Side-chain swaps in a minibinder against a Nocardia WXG100 protein

The target is a WXG100 family type VII secretion protein from Nocardia, or possibly one domain of it: MPTPIEVLNWDVSGLQAVADNATRIAEAIITASNTMHGTIYSLGWKGDARSAAEGRADREQAQMRAIATAYDDLSTACAGAARDMAHAISEIRTILQHYVALPVTVGDDWSISGARGHGA

The starting design is a 68-residue minibinder: DMAESLRTAIEELEEFDDEDAKKLIKEIRALIREIEDDPDSEEPDEKRQQYLDVIIEVIKLAIARLIQ

Backbone model:
């Protein structure tokens, strides 16, 4: 079980950075797949060669888009986790702020004691 | 012209400076030789398929670099 200080130090920014990076990767994969697809469709080939090339471009684009979807799913999961952690941290900080105004101490096991001294 | 497009692709791949790019450059050079050694090819569909392979592999290599 984490201590109050450990929870307050959770690396929410790291999870959000992973989420942001996953979104950037997904967008880049979509752009690259569209470039590949458009390049093949624009070769100017005719007949069966054109049909085969376009079919292959369609299949490759679909595979690349499936990979991009996986990165979007990772981004959603990481952003959700970051949001949940930020909420938990905010709740803990609010609770601890209530006890700062009292002559008490919050221990590493979440216990509350009245032994905090008043310094000058 | 497929050979010229492939030479352009080699120039772009040299910017990558990794082992996967070097392997692809070797394959592209081999394809250029096959195209230029047999310009009136008996199997133009095979060379077209190899050219599509290059287009797709260049894109996949670029994607792999983004992920790493």
């Amino acid at each position: 079980m984490p201590t109050p200080i450990e929870v307050l130090n959770w690396d929410v920014s790291g999870l959000q950075a992973v989420a942001d990076n996953a979104t950037r990767i997904a967008e880049a994969i979509i752009t690259a797949s569209n470039t590949m697809h458009g390049t093949i469709y624009s070769l100017g080939w005719k007949g069966d060669a054109r049909s085969a090339a376009e079919g292959r471009a369609d299949r490759e684009q679909a595979q690349m888009r499936a990979i991009a979807t996986a990165y979007d799913d990772l981004s959603t999961a990481c952003a959700g986790a970051a949001r949940d952690m930020a909420h938990a941290i905010s709740e803990i900080r609010t609770i601890l702020q209530h006890y700062v105004a009292l002559p008490v101490t919050v221990g590493d096991d979440w216990s509350i004691s009245g032994a905090r001294g008043h310094g000058a | 012209d497929m050979a010229e497009s492939l030479r352009t692709a080699i120039e772009e791949l040299e910017e990558f400076d990794d082992e996967d790019a070097k392997k692809l450059i070797k394959e592209i050079r081999a394809l250029i030789r096959e195209i230029e050694d047999d310009p009136d090819s008996e199997e133009p569909d095979e060379k077209r398929q190899q050219y599509l392979d290059v287009i797709i592999e260049v894109i996949k290599l670029a994607i792999a670099r983004l992920i790493q």

The site is a largely hydrophobic helical surface of the target, including Ile29, Ala32, Met36, Ile40, Leu43, Met64 and Tyr71, with Trp45 in a loop and charged Arg56 and Glu60 alongside. The binder lays its fourth helix against it. All structures and effects on binding are computed, not measured. Each mutant is made from, and compared with, the best design so far, called the incumbent. Swaps always refer to binder residues.

Binding with Q49V+K60E+I67V is predicted to worsen sharply, and no reliable pose emerges. In the starting design, binder Lys60 forms a salt bridge with target Glu60, binder Ile67 rests on target Tyr71, and binder Gln49 grazes target Arg56. Turning the salt bridge into a pair of like charges is a plausible cause, although the swaps cannot be separated.

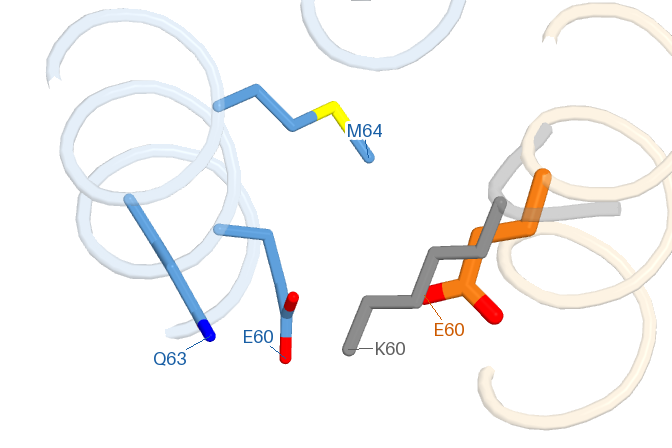
The K60E swap, with the old side chain in gray, the new one in orange, and target Glu60, Gln63 and Met64 in blue. Each close-up shows one of several predicted models, with close polar atoms joined by dashes; some don't hold up in repeat predictions, and the text doesn't count them.

Against the target, L52A+D53A+I56L is modelled as far worse than the incumbent, with no convincing pose. The swaps trim binder Leu52, which lies against target Ile40, Trp45 and Ala53, and remove the salt bridge from binder Asp53 to target Arg56. They also reshape binder Ile56, which touches target Met36, Ile40, Arg56 and Glu60. Any of these changes could be costly.

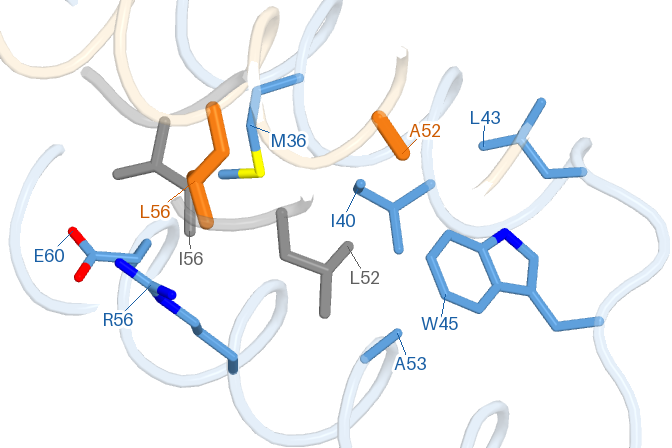
I56L and L52A beside target Met36, Ile40, Trp45 and Arg56.

As a result of R48Y+K60A+I67Y, predicted affinity falls steeply, and the binder cannot be placed with confidence. Tyrosines replace the side chains that meet target Trp45 and Tyr71, while alanine cannot pair with target Glu60. Aromatic rings could in principle stack, but nothing suggests that they do here.

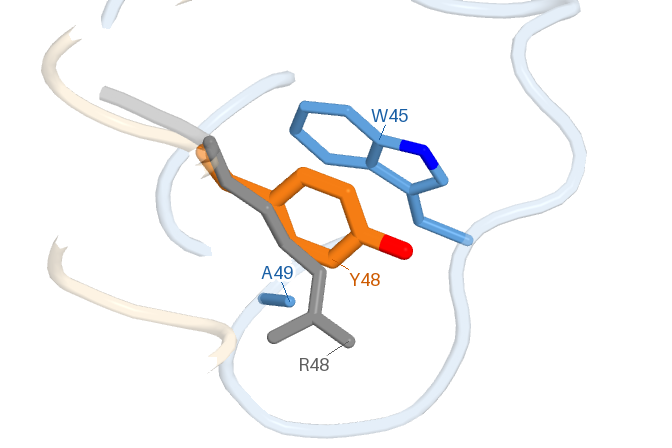
R48Y laid onto the earlier design's pose, near target Trp45 and Ala49.

The modelled interface of R48E is likely far poorer than the incumbent's, and its pose is uncertain. Binder Arg48 lies against target Trp45. Glutamate is shorter and oppositely charged, so it may suit the indole ring less well in this background.

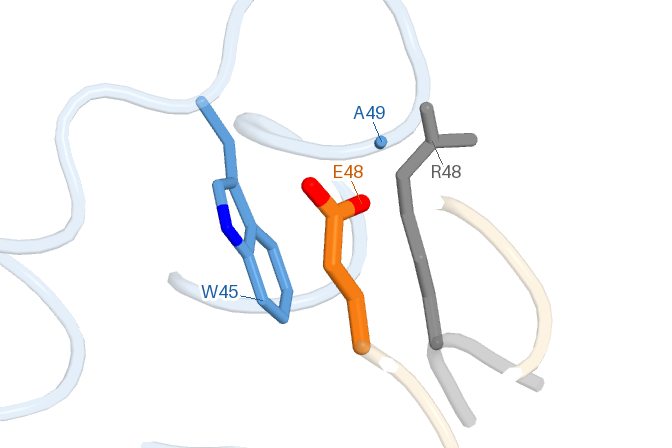
R48E near target Trp45 and Ala49.

Binding with P44D+R48E+I59A is predicted to improve, and this mutant becomes the incumbent. Binder Glu48 now rests on target Trp45, while Asp44, in a binder loop, makes no lasting contact, like the proline before it. Binder Ala59 keeps target Met36 and Met64 but no longer reaches Ala32. Binder Ile55 gains target Met36, whereas binder Lys60 loses target Met64 and binder Ile63 loses target Ala32. A smaller residue at 59 may let the helix settle differently, or Asp44 may favor the start of the helix. Since R48E alone fared badly, one or both companions evidently offset it.

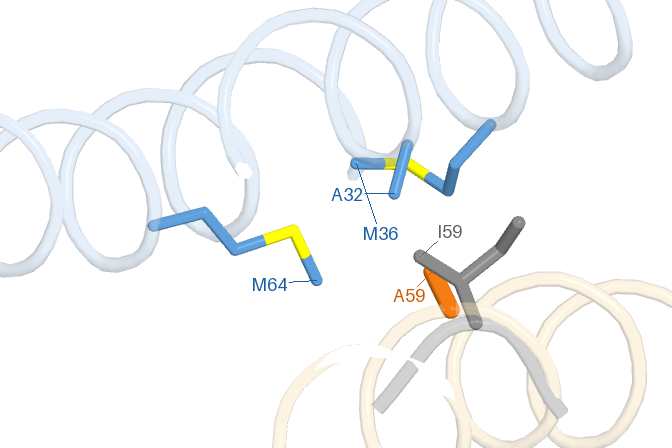
I59A among target Ala32, Met36 and Met64.

Against the target, I55A+A59M+I63V is expected to perform far worse than the incumbent, and it finds no dependable pose. Binder Ile55 covers target Met36, Thr39 and Ile40, and binder Ile63 covers target Ile29 and Met64. Shrinking both while enlarging position 59 probably leaves hollows on either side of a bump.

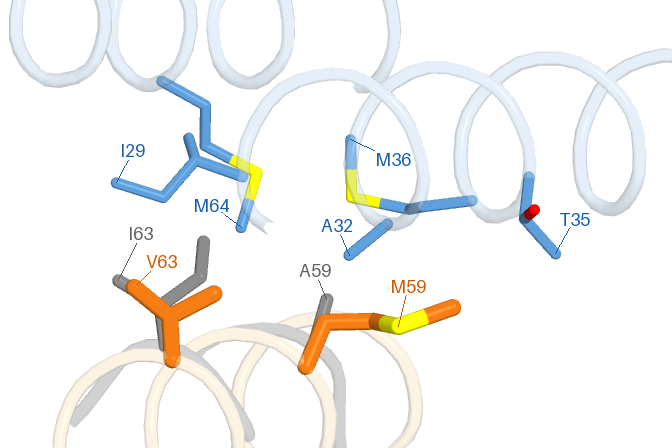
A59M and I63V near target Ile29, Ala32, Met36 and Met64.

As a result of A62V, predicted affinity increases, and the swap joins the incumbent. Binder Ala62 has no persistent contact, whereas valine just brushes target Ala32. Binder Lys60 also regains target Met64, and binder Ile63 regains target Ala32. The benefit may come from a little hydrophobic bulk at the rim that helps seat the neighboring residues.

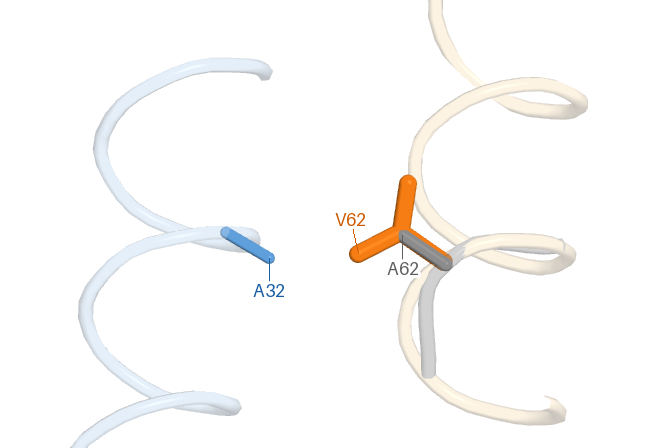
A62V beside target Ala32.

The modelled interface of I56L is likely much worse than the incumbent's, with no trustworthy pose. Binder Ile56 sits among target Met36, Ile40, Arg56 and Glu60. Leucine is the same size but branches one carbon farther from the backbone, which suggests that shape matters here beyond hydrophobicity.

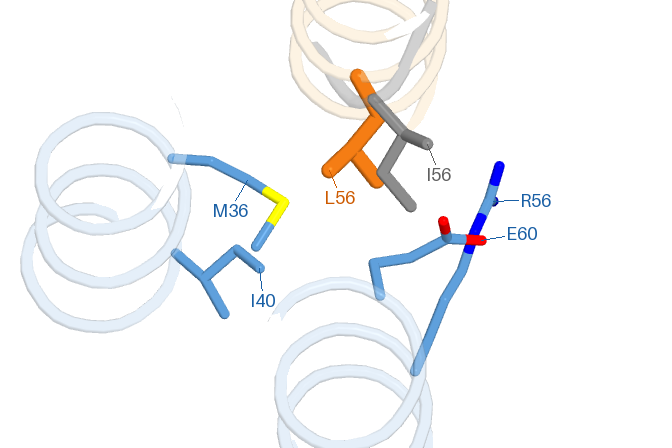
I56L among target Met36, Ile40, Arg56 and Glu60.

Binding with Q49E is predicted to hold, and the incumbent stays. Binder Gln49 now hydrogen-bonds to target Arg56, but glutamate only skims that arginine despite its complementary charge, and binder Lys60 loses target Met64. Neither lost contact appears decisive.

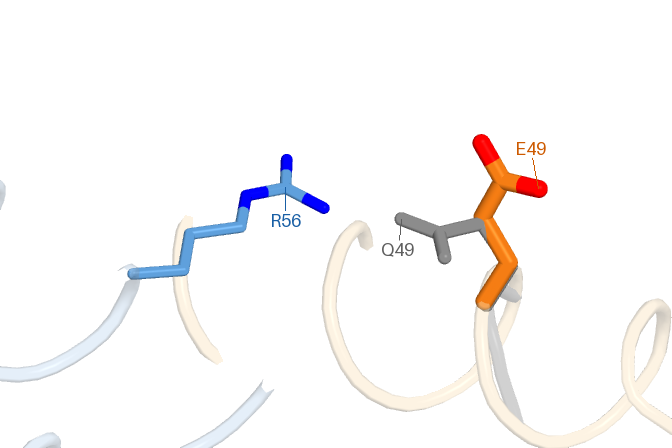
Q49E beside target Arg56.

Against the target, L52Y is modelled as far inferior to the incumbent, and its placement is unresolved. Binder Leu52 nestles among target Ile40, Trp45, Ala53 and Arg56. A rigid ring tipped with a hydroxyl is probably too long or too polar for that space.

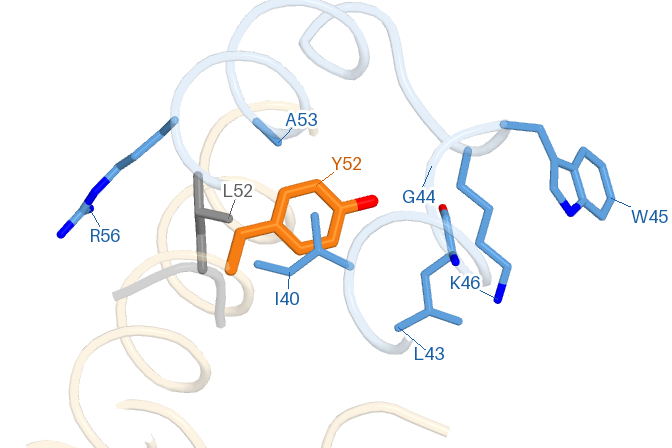
L52Y near target Ile40, Trp45, Ala53 and Arg56.

With E19P+E43D+Q50E, predicted affinity is about unchanged, and the swaps are not kept. These positions, in the binder's second, third and fourth helices, make no sustained target contact before or after, which fits the neutral result.

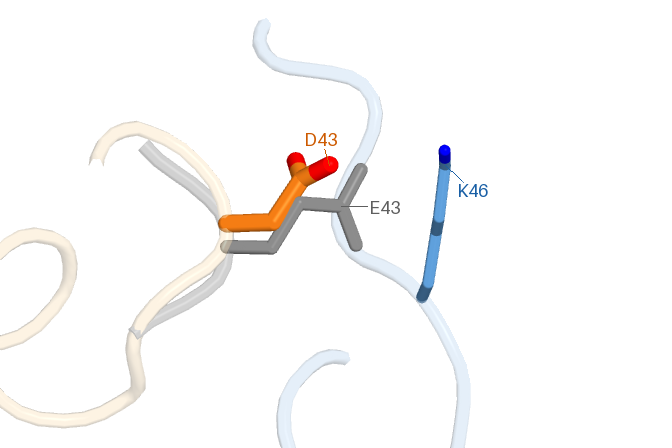
E43D near target Lys46.

The modelled interface of Y51K+L52K+D53A is likely far weaker than the incumbent's, and no credible pose is found. Binder Tyr51 lies on target Leu43 and Trp45, next to binder Leu52. The lysines put charges against this hydrophobic patch and near target Arg56, which also loses its partner, binder Asp53. All of these changes may contribute.

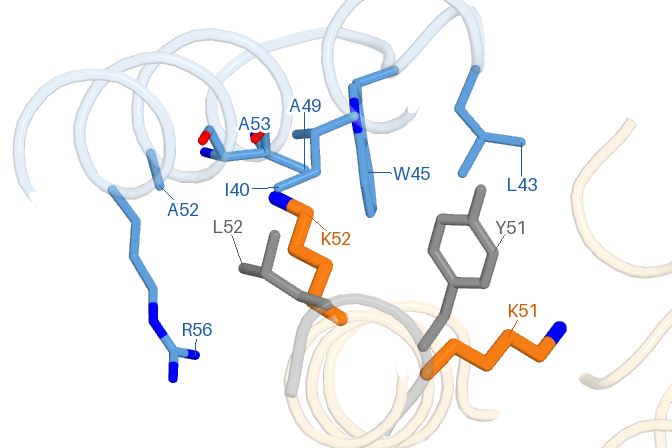
Y51K and L52K laid onto the earlier design's pose, near target Leu43, Trp45 and Arg56.

Binding with E19P alone is expected to stay level, leaving the incumbent in place. Neither glutamate nor proline engages the target from this position in the binder's second helix.

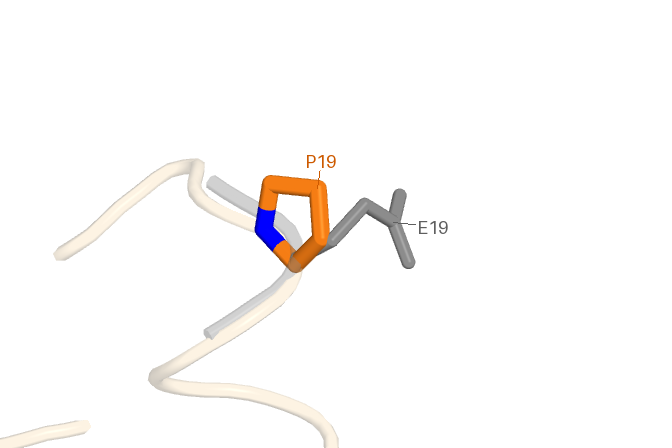
E19P, with no target residue close enough to be drawn.

Against the target, E48W+Y51A+L52F is predicted to perform worse than the incumbent. Binder Trp48 touches target Trp45 and adds Leu43, but binder Ala51 loses both. Binder Phe52 keeps target Ile40 and Ala53 and gains Leu43, while losing Trp45 and Arg56. Binder Met2 also leaves target Leu43, and binder Lys60 leaves target Met64. The new rings seem not to make up for the original packing.

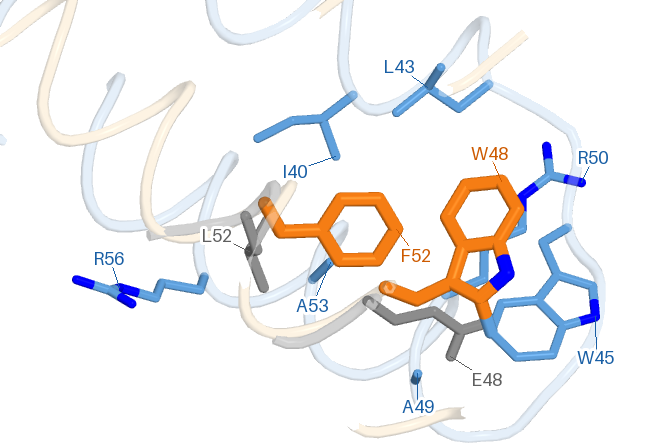
L52F and E48W near target Ile40, Leu43, Trp45 and Ala53.

With E43D alone, predicted affinity holds, so the incumbent is retained. The swap shortens an acidic side chain in the binder's third helix, and neither version contacts the target consistently.

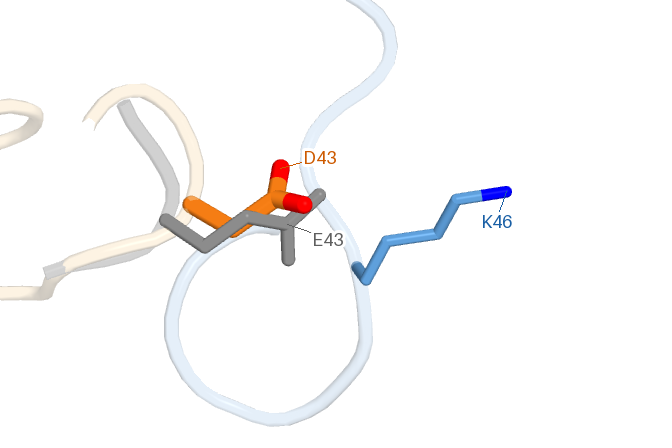
E43D beside target Lys46.

The modelled interface of I56V is likely on par with that of the incumbent, which remains. Binder Val56 keeps target Met36 and Glu60 but gives up Ile40 and Arg56. Valine shares isoleucine's branch at the beta carbon and leucine does not, so that branch may matter more than reach.

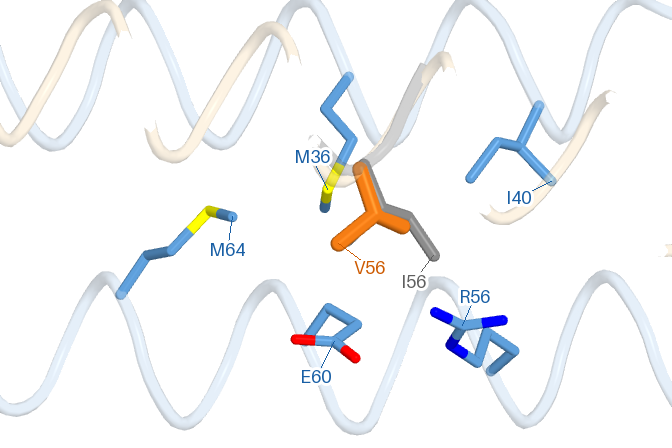
I56V among target Met36, Ile40, Arg56 and Glu60.

Binding with E43D+L52G+K60M is predicted to deteriorate greatly, with no well-defined pose. Glycine removes the binder side chain next to target Ile40 and Trp45 and tends to destabilize helices, while methionine cannot form the salt bridge to target Glu60. As E43D is neutral alone, these two swaps are the likelier causes.

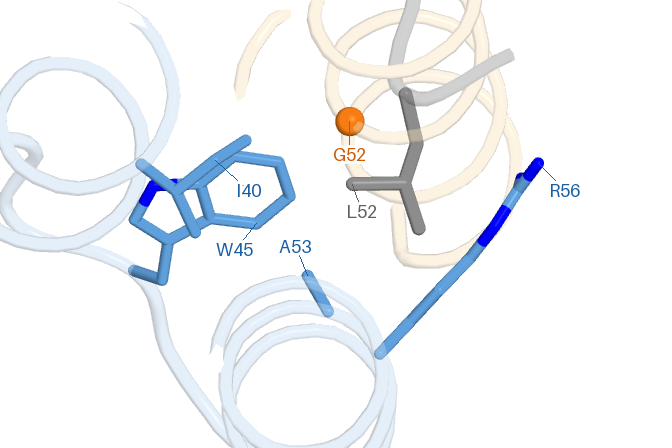
L52G near target Ile40, Trp45, Ala53 and Arg56.

Against the target, S5Q+I55N+I56W is expected to fare far worse than the incumbent, and the binder adopts a different pose. Binder Gln5 loses serine's faint contact with target Thr39, and binder Asn55 lies on target Ile95. Binder Trp56 meets another patch, including target Ile92, Leu96, Tyr99 and Trp110, and hydrogen-bonds to the Trp110 backbone. A polar residue beside a bulky one probably fits the original site badly, and the new contacts do not compensate.

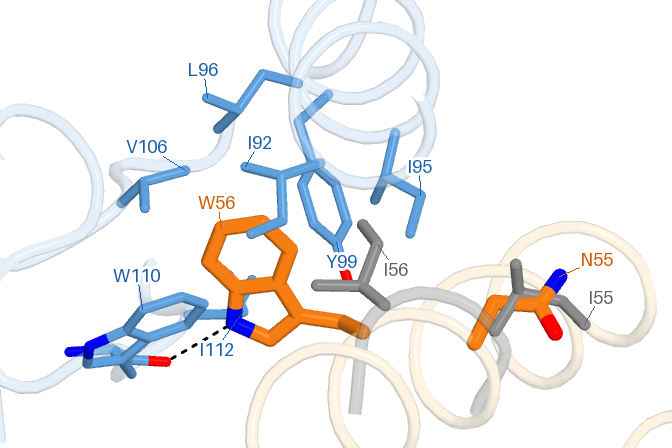
I56W and I55N, with the old binder laid onto the new pose, near target Ile92, Ile95, Tyr99 and Trp110.

As a result of L52A+I55V+A59L, predicted affinity drops heavily, and no pose is convincing. Binder positions 52 and 55, which both cover target Ile40, shrink, while position 59 grows toward target Met36 and Met64. The swaps all remain hydrophobic, so misplaced volume is a reasonable explanation.

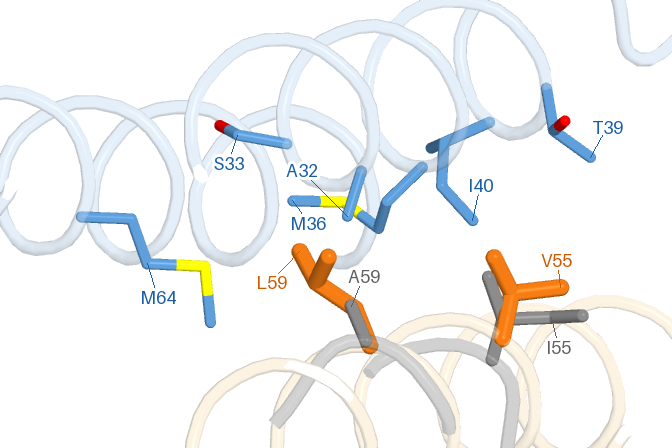
A59L and I55V near target Met36, Thr39, Ile40 and Met64.

The best design overall carries P44D+R48E+I59A+A62V. It has a confidently modelled interface and is predicted to bind far better than the start: DMAESLRTAIEELEEFDDEDAKKLIKEIRALIREIEDDPDSEEDDEKEQQYLDVIIEVAKLVIARLIQ

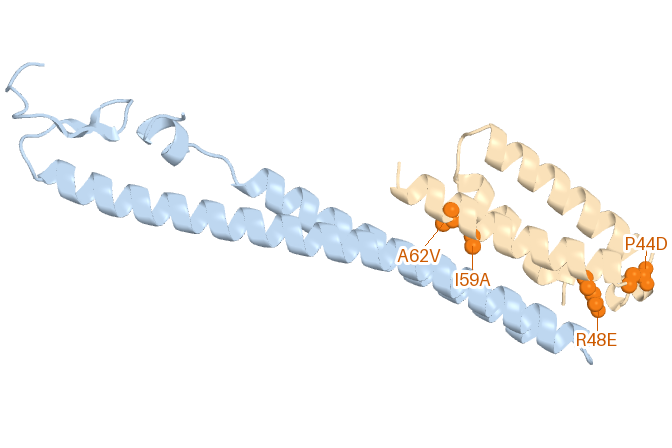
The final complex, with the target in pale blue, the binder in pale orange and the side chains that differ from the start as orange spheres.

For this target, the predictions favor a helix with a closely fitted hydrophobic face. Binder Tyr51 and Leu52 cover the region around target Trp45, and binder Ile55 covers target Met36 and Ile40. Position 56 suits a beta-branched residue, isoleucine or valine. Alanine at 59 works in combination with Asp44 and Glu48, and valine is preferred to alanine at 62. Farther along, binder Ile63, Leu66 and Ile67 extend the face across target Ile29 and on to Tyr71. The salt bridges from binder Asp53 to target Arg56 and from binder Lys60 to target Glu60 seem worth keeping, though neither is tested alone.

The predictions argue against tyrosine at 52, leucine at 56, and glutamate at 48 as a lone swap in the starting design. Less firmly, because the evidence comes from combined swaps, they disfavor shrinking 52 or 55, enlarging Ala59, and putting polar or charged groups on the hydrophobic face.